# Fitting a minibinder to a HEPN domain

How does a small protein grip a surface where charged and oily groups lie side by side? This site, on a bacterial HEPN domain-containing protein, mixes acidic side chains with nonpolar patches and an aromatic loop. Covering it displaces water, so any polar group that becomes buried needs a new partner.

Target sequence: MDNKDVAKEWFTIAEADLSSAEFLQNMQSMPTEIICYHCQQSAEKYLKGFLALNSEEIKRTHDLVTLSKECRKYDEDFETIEEDCLMLTDYGVNIRYPFPMDINESDMKVAIKSAHNIILKITS

Starting binder, 66 residues: MTRDERIAVYFSRRLEKLSGQSEENILIYARHFISRVALISPAAARTLADITVDYLPELRERRARQ

Computed backbone of the complex, before any changes:
Amino acid sequence: MDNKDVAKEWFTIAEADLSSAEFLQNMQSMPTEIICYHCQQSAEKYLKGFLALNSEEIKRTHDLVTLSKECRKYDEDFETIEEDCLMLTDYGVNIRYPFPMDINESDMKVAIKSAHNIILKITS
Amino acid sequence: MTRDERIAVYFSRRLEKLSGQSEENILIYARHFISRVALISPAAARTLADITVDYLPELRERRARQ
């Protein structure tokens, strides 16, 4: 499987995560935590797809900041979405917090915007 | 507002949501956020750490009065 085929597989599953996040916003009891999780998952998989395009070994990390810094090796304009990666990266991390932090609608809107910015950078 | 100030303010507001938690639990989140922010901007991380210290003394006093 060549680099384009591997990247396309990543982008396909990443698009499904974004669609899930968008669809879940229509629920009567909007699940902000799950929406943010899917936003982070979508961004992670798009970043991994970009790295696959550039023949990078696929990393198992969920850390979007790390992934974006790797992407900068191939396109320095990834610097413009580092803040977006920072805003999202913890929603996909399996950190053993003693209490879950409440995610309000304002936090969710930041996560959604950040995901769109990252995805736009990769797909434009 | 500068990028560093926006980042520090955003994460400080997230930590404020934990005002009812123990200082130890807040520090777990704070150390994680500060570490992540430092990867992007050491200056923003320092600002966030300073803001966190301001909140922790207040929470300690509030808990001690219970």
């Amino acid at each position: 499987m060549d680099n384009k085929d591997v990247a396309k597989e990543w982008f396909t599953i990443a698009e499904a995560d974004l669609s899930s996040a968008e669809f879940l916003q229509n629920m009567q009891s909007m699940p902000t935590e799950i929406i943010c999780y899917h936003c982070q998952q979508s961004a992670e998989k798009y970043l991994k797809g970009f790295l696959a395009l550039n023949s990078e070994e696929i990393k198992r990390t969920h850390d979007l900041v790390t992934l974006s810094k790797e992407c900068r090796k191939y396109d320095e304009d990834f610097e413009t979405i580092e803040e977006d990666c920072l805003m999202l990266t913890d929603y996909g991390v399996n950190i053993r917090y003693p209490f879950p932090m409440d995610i309000n609608e304002s936090d969710m809107k930041v996560a959604i915007k950040s995901a769109h910015n990252i995805i736009l950078k990769i797909t434009s | 507002m500068t990028r560093d100030e926006r980042i520090a303010v955003y994460f400080s507001r997230r930590l404020e949501k934990l005002s009812g938690q123990s200082e130890e639990n807040i520090l777990i989140y704070a150390r994680h956020f500060i570490s992540r922010v430092a990867l992007i901007s050491p200056a923003a991380a320092r600002t966030l750490a300073d803001i966190t210290v301001d909140y922790l003394p207040e929470l300690r006093e509030r808990r001690a009065r219970q």

All structures here are computed, and the binding outcomes are estimated from them rather than measured. Each variant is made from, and compared with, the best design so far, called the template.

## 1. N25→F and H32→L

In binder helix 2, N25 rests on target P98 and F99, while H32 hydrogen-bonds to target D90 and touches I95. Would N25→F with H32→L make the complex more or less stable?

Less stable, the prediction says, and the template stays. No reliable binding arrangement emerges. Losing a polar partner for target D90 may matter, but the changes cannot be separated.

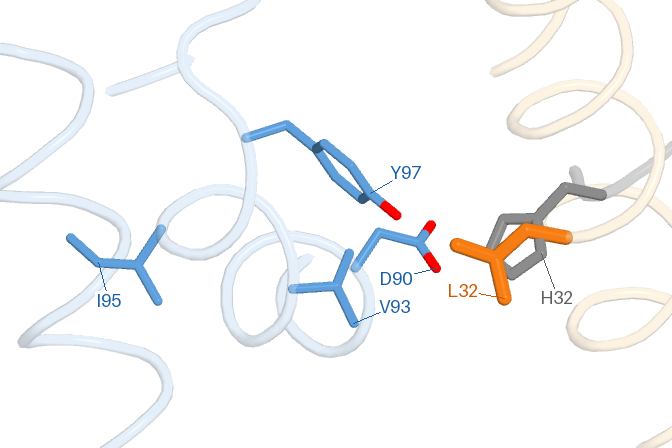
H32→L near target D90, V93, I95 and Y97, with the old side chain gray, the new one orange and target residues blue. Throughout, dashed lines are the polar contacts of just the one model drawn; the description keeps to bonds found in a majority of the models.

## 2. Y10→Q, F11→M and H32→F

In binder helix 1, Y10 touches target M87 and V110, and F11 touches target L86 and M87. Binder H32 bonds to target D90. With Y10→Q, F11→M and H32→F, does the binder become less sticky?

Yes, it is predicted to be far less sticky, and its placement is uncertain. Giving up both helix 1 rings and a hydrogen bond together probably costs too much.

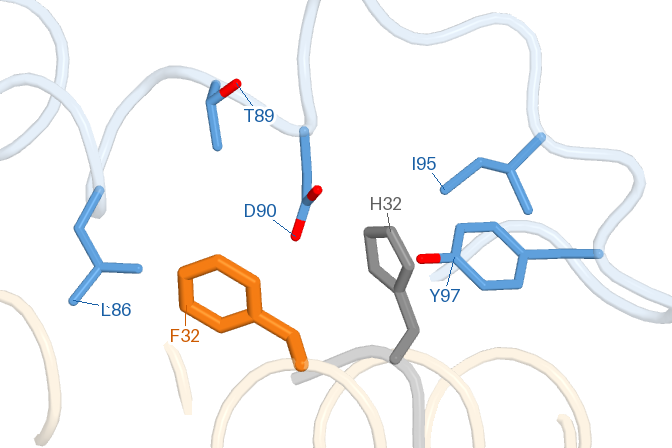
H32→F, laid onto the template's pose, near target L86, T89, D90, I95 and Y97.

## 3. N25→M

Binder N25 lies against the target loop at P98 and F99. Does N25→M weaken binding?

Yes, predicted binding weakens. The methionine touches target Y97 and P98, and binder I28 loses its contact with that proline. The longer side chain may disturb how this end of helix 2 meets the loop.

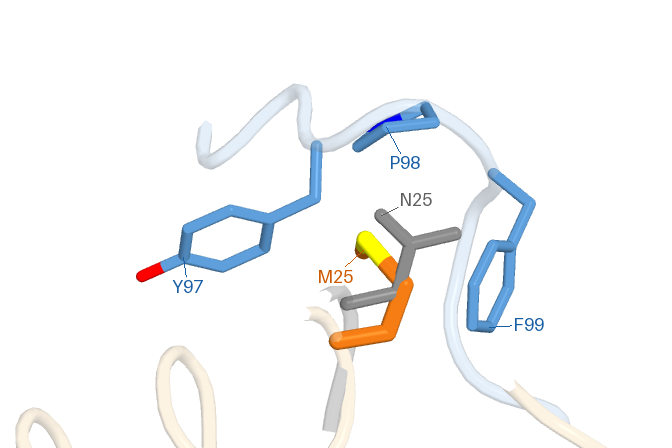
N25→M beside target Y97, P98 and F99.

## 4. R3→M, R6→H and Y29→W

Binder R3 grazes target E82 and E83, and binder R6 forms a salt bridge with the latter. Binder Y29 touches target Y97 and M101 and hydrogen-bonds to the backbone of F99 and M101. Is a variant with R3→M, R6→H and Y29→W worth pursuing?

Not for predicted binding, which is about unchanged, so the template stays. M3 and H6 both touch target E83, while W29 bonds to target D90 and leans on Y97. Packing shifts elsewhere too, and gains may offset losses.

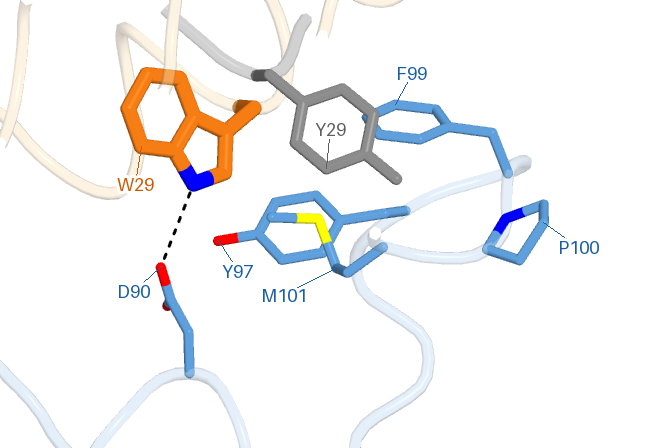
Y29→W among target D90, Y97, F99, P100 and M101.

## 5. R14→Q and H32→F

Binder R14, in helix 1, lies against target M101, and binder H32 meets target D90 and I95. If R14→Q and H32→F went in, would the complex gain or lose stability?

It is expected to lose a great deal, and no dependable complex is modelled. Removing a positive charge and a hydrogen bond plausibly suits this acidic surface poorly.

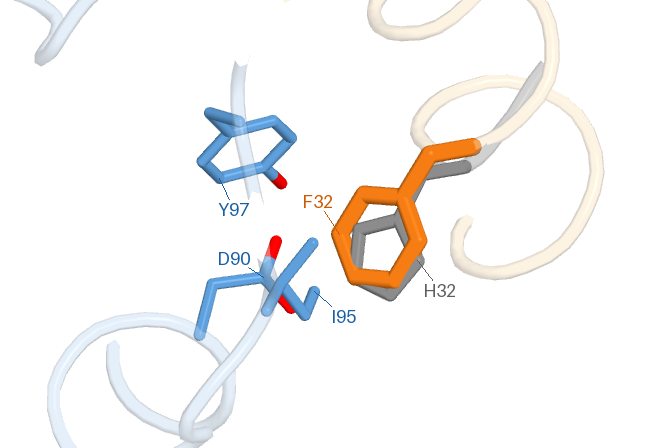
H32→F, laid onto the template's pose, beside target D90, I95 and Y97.

## 6. H32→R

Binder H32 hydrogen-bonds to target D90 and sits against I95. Does H32→R make the binder less sticky?

No, it is predicted to become stickier, and this variant becomes the template. R32 bonds to the backbone of target R96 and lies along R96 and Y97. Binder R14 gains a salt bridge to target D107, and binder F33 meets target L86, although helix 1 loses some packing. Arginine's reach and charge probably suit a loop bordered by acids.

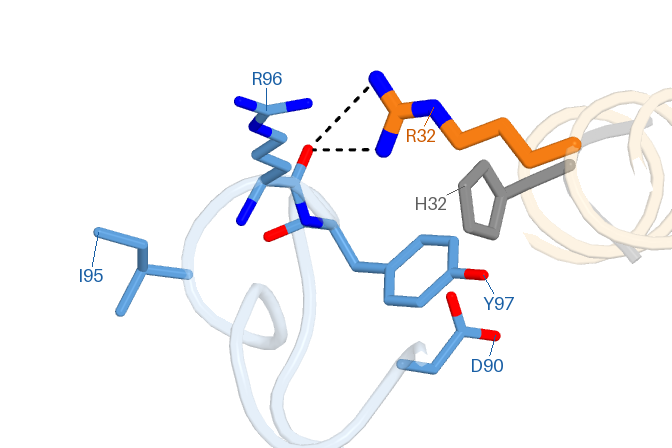
H32→R near target D90, I95, R96 and Y97.

## 7. R3→H and L39→I

Binder R3 now forms a salt bridge with target E82. Binder L39, in helix 2, touches target V65, and its backbone bonds to target K69. Do R3→H and L39→I weaken binding?

Yes, according to the prediction. H3 only brushes target E79 and E83. I39 keeps the leucine's contacts, but its neighbor I40 slips off target V65 and L86. Either the lost salt bridge or the altered packing could be responsible.

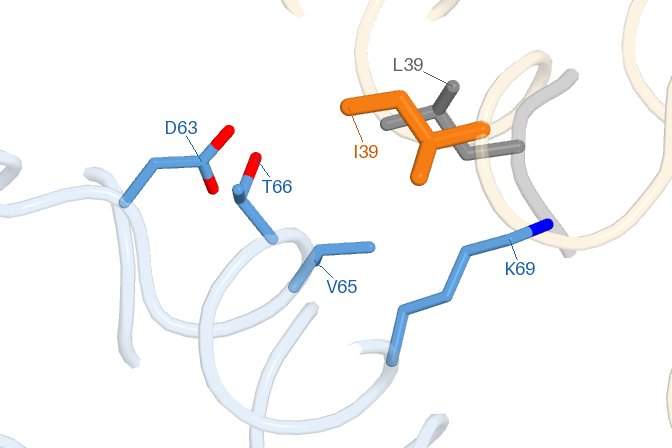
L39→I near target D63, V65, T66 and K69.

## 8. R3→N, L39→W and I40→W

Binder R3 pairs with target E82, L39 meets target V65 and K69, and I40 nestles among target V65, E82 and L86. Are R3→N, L39→W and I40→W worth pursuing together?

No, predicted binding is far worse, with no trustworthy placement. Adjacent tryptophans may be too bulky here, and the salt bridge is given up as well.

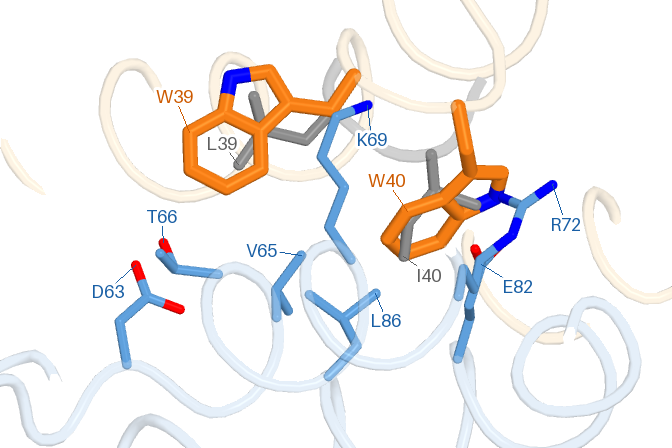
I40→W and L39→W near target V65, K69, R72, E82 and L86.

## 9. L18→F and I40→T

Binder L18, in helix 1, touches target F99 and M101, while I40 covers target V65, E82 and L86. Would L18→F and I40→T leave the complex more or less stable?

Less stable, as modelled. F18 keeps the same partners. T40 hydrogen-bonds to target E82 but leaves V65 and L86, which suggests that a polar bond poorly replaces this nonpolar packing. Other contacts also rearrange, so the cause is uncertain.

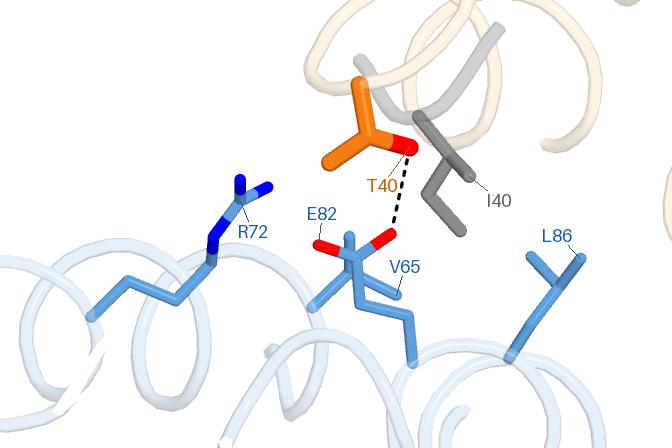
I40→T among target V65, R72, E82 and L86.

## 10. Y10→W, V37→A and Y55→F

Binder Y10 touches target M87, V37 touches target L86, and Y55, in binder helix 3, makes no lasting contact. With Y10→W, V37→A and Y55→F, is the binder less sticky?

No, it is computed to be stickier, and all three changes enter the template. W10 reaches target M87 and V110, A37 only skims target L86, and binder R32 loses its packing against the target loop. The broader ring or the smaller residue at 37 may improve the fit, but no change is isolated.

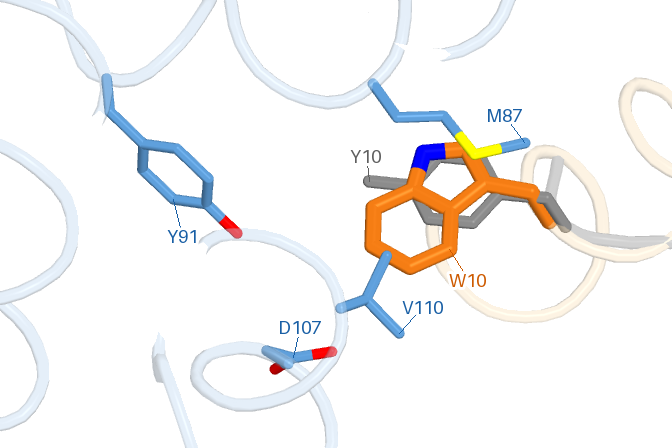
Y10→W near target M87, Y91, D107 and V110.

## 11. K17→H, Y29→M and R32→W

Binder K17 pairs with target D107 and bonds to the backbone of D102. Binder Y29 touches target M101, and R32 grazes target Y97. Do K17→H, Y29→M and R32→W weaken binding?

Yes, predicted binding falls sharply. H17 bonds to target N104, M29 touches target Y97 and F99, and W32 covers target D90 and I95. These contacts apparently cannot make up for removing two positive charges.

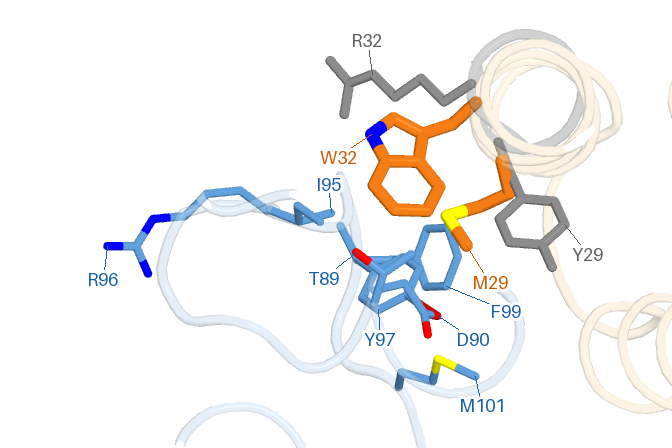
R32→W and Y29→M near target D90, I95, Y97, F99 and M101.

## 12. R6→F

Binder R6, in helix 1, forms a salt bridge with target E83. Is R6→F worth pursuing?

No, it is expected to bind worse. F6 touches target M87 instead. Although binder R3 and R13 gain salt bridges elsewhere, the ring seems a poor substitute for a polar partner to target E83.

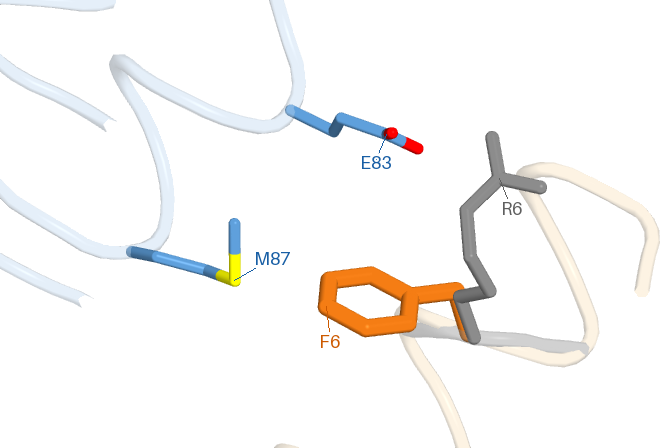
R6→F beside target E83 and M87.

## 13. W10→E and L39→Q

Binder W10 covers target M87 and V110, while L39 touches target V65 and bonds through its backbone to target K69. Would W10→E and L39→Q raise or lower the complex's stability?

They raise predicted stability, and this variant becomes the template. E10 still touches target M87, despite the like charge of target D107 nearby. Q39 keeps the leucine's contacts and also lies against target K69. Binder R14 trades a bond to target Y91 for one to the M87 backbone and a salt bridge with D90, so the benefit may be indirect.

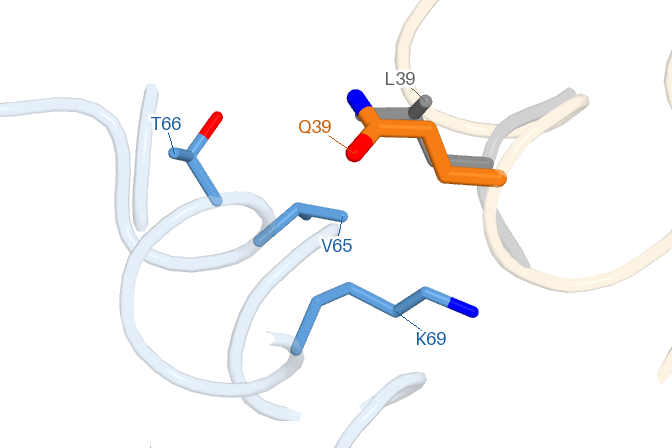
L39→Q beside target V65, T66 and K69.

## 14. E10→D, R14→M and R36→Q

Binder E10 touches target M87, and R14 bonds to target M87 and D90. Binder R36, in helix 2, bridges target D63 and D90, bonds to Y97 and touches V65 and T89. Do E10→D, R14→M and R36→Q make the binder less sticky?

Yes, far less in the prediction, which finds no convincing arrangement. Removing both salt-bridge partners of target D90 is a likely cause, though neither arginine is tested alone.

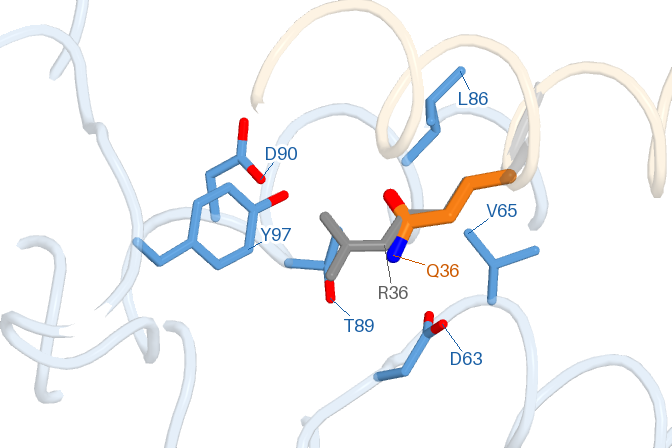
R36→Q, laid onto the template's pose, near target D63, V65, T89, D90 and Y97.

## 15. R6→F and R32→L

Binder R6 pairs with target E83, whereas R32 hardly reaches target Y97. Do R6→F and R32→L weaken binding?

Yes, the predicted loss is large, and the binder's position is unclear. R6→F alone is unfavorable on an earlier template, and removing another positive charge probably adds to the cost.

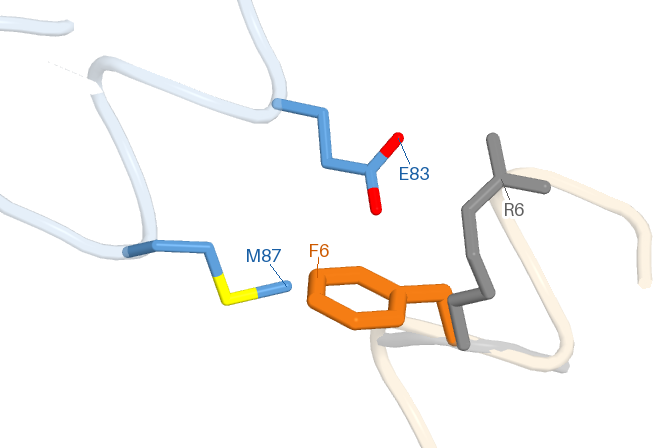
R6→F, laid onto the template's pose, beside target E83 and M87.

## 16. R32→I

Binder R32 makes only glancing contact with target Y97. Is R32→I worth pursuing?

No, it is predicted to bind far worse, without a reliable placement. Arginine's sparse contacts do not explain so large an effect. Its charge may attract the acidic surface from a distance, and isoleucine, branched close to the backbone, may suit the helix less well.

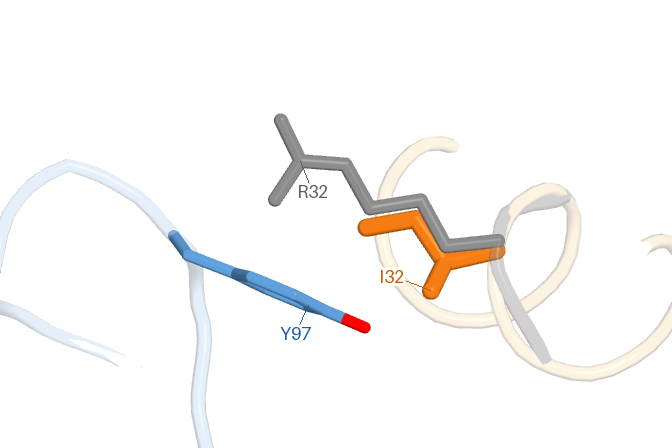
R32→I, laid onto the template's pose, beside target Y97.

## 17. V9→A, N25→Q and Q39→L

Binder V9 has no consistent partner, N25 touches target P98, and Q39 meets target V65 and K69. With V9→A, N25→Q and Q39→L, would the complex be more or less stable?

About equally stable in the prediction, so the template stays. A9 remains clear of the target, Q25 brushes target P98 and F99, and L39 still touches target V65. Its bond to target K69 uses the binder backbone, which may explain why either side chain serves.

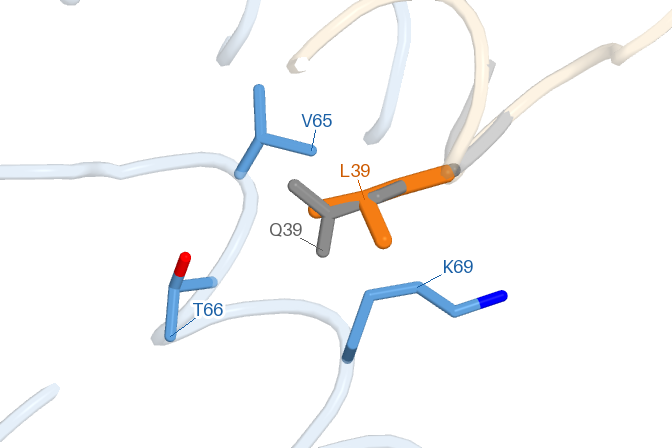
Q39→L beside target V65, T66 and K69.

## 18. F33→Y and A37→M

In binder helix 2, F33 rests on target L86 and A37 just grazes it. Do F33→Y and A37→M make the binder less sticky?

Yes, much less sticky, as computed. Both new residues meet target L86 much as before, so the contacts offer no explanation. A buried hydroxyl or crowding by methionine is possible.

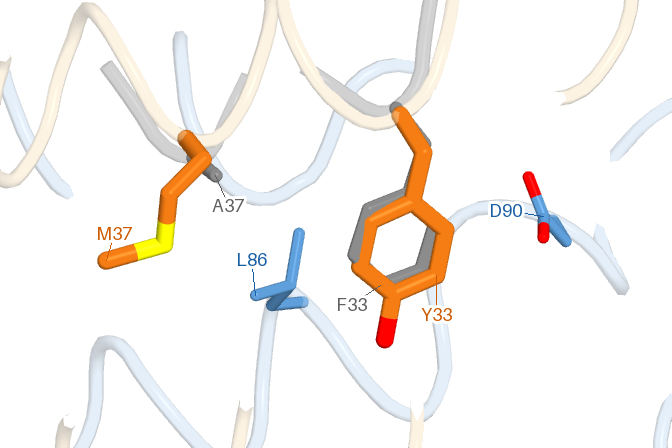
F33→Y and A37→M near target L86 and D90.

## 19. L18→I, Y29→F and R32→H

Binder L18 touches target F99, and Y29 now hydrogen-bonds to target D90 and leans on target Y97, which binder R32 skims. Do L18→I, Y29→F and R32→H weaken binding?

Yes, modelled binding is weaker. I18 touches target F99 and M101, F29 target Y97 and M101, and H32 target Y97. This loop packing probably fails to repay the lost hydroxyl and positive charge.

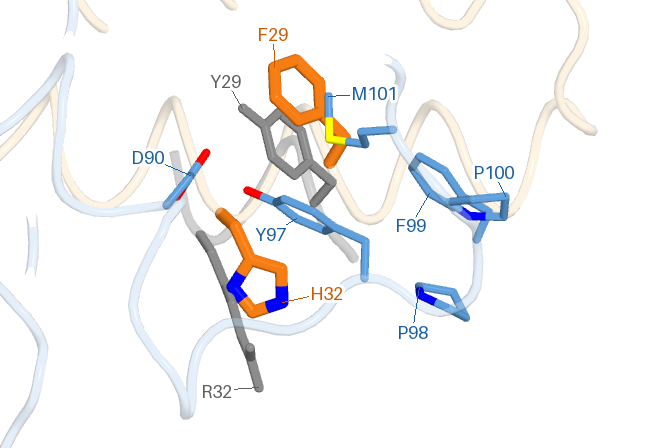
Y29→F and R32→H near target D90, Y97, F99 and M101.

## What does this target want from a binder?

The best design is variant 13, predicted to bind far better than the start in a confidently modelled complex. It carries Y10→E, H32→R, V37→A, L39→Q and Y55→F.

Final sequence: MTRDERIAVEFSRRLEKLSGQSEENILIYARRFISRAAQISPAAARTLADITVDFLPELRERRARQ

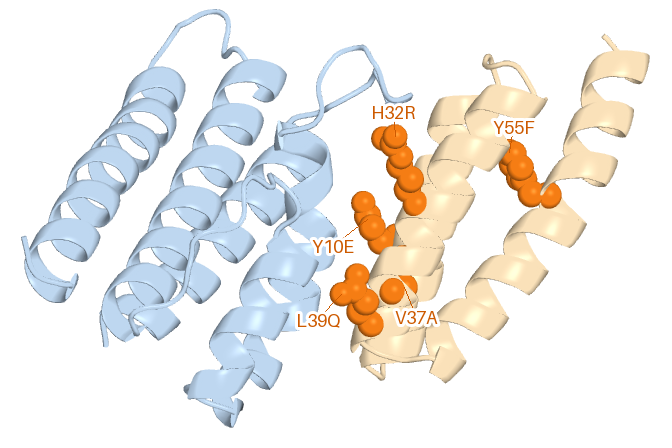
The final complex, with the target pale blue, the binder pale orange and side chains that differ from the start as orange spheres.

The predictions favor positive side chains facing the target's acids. Binder R6 pairs with target E83, binder R13 and K17 with target D107, and binder R14 and R36 with target D90. Binder R36 also reaches target D63, and binder Y29 adds a hydrogen bond to target D90. Single changes support arginine at binder positions 6 and 32, while the other assignments rest on modelled contacts or combined changes.

Between the charges, the predictions favor closely fitted packing: binder I7, F33 and I40 on target L86, binder L18 on target F99, and binder N25 and I28 on target P98. Binder position 10 need not be aromatic, position 37 can be small, and position 39 accepts glutamine or leucine.

On the binder, they disfavor nonpolar residues at 32, phenylalanine at 6 and methionine at 25. Combinations that remove the charges at 14, 17 or 36, enlarge 33 and 37, or put threonine or tryptophan at 40 are also predicted to bind less well.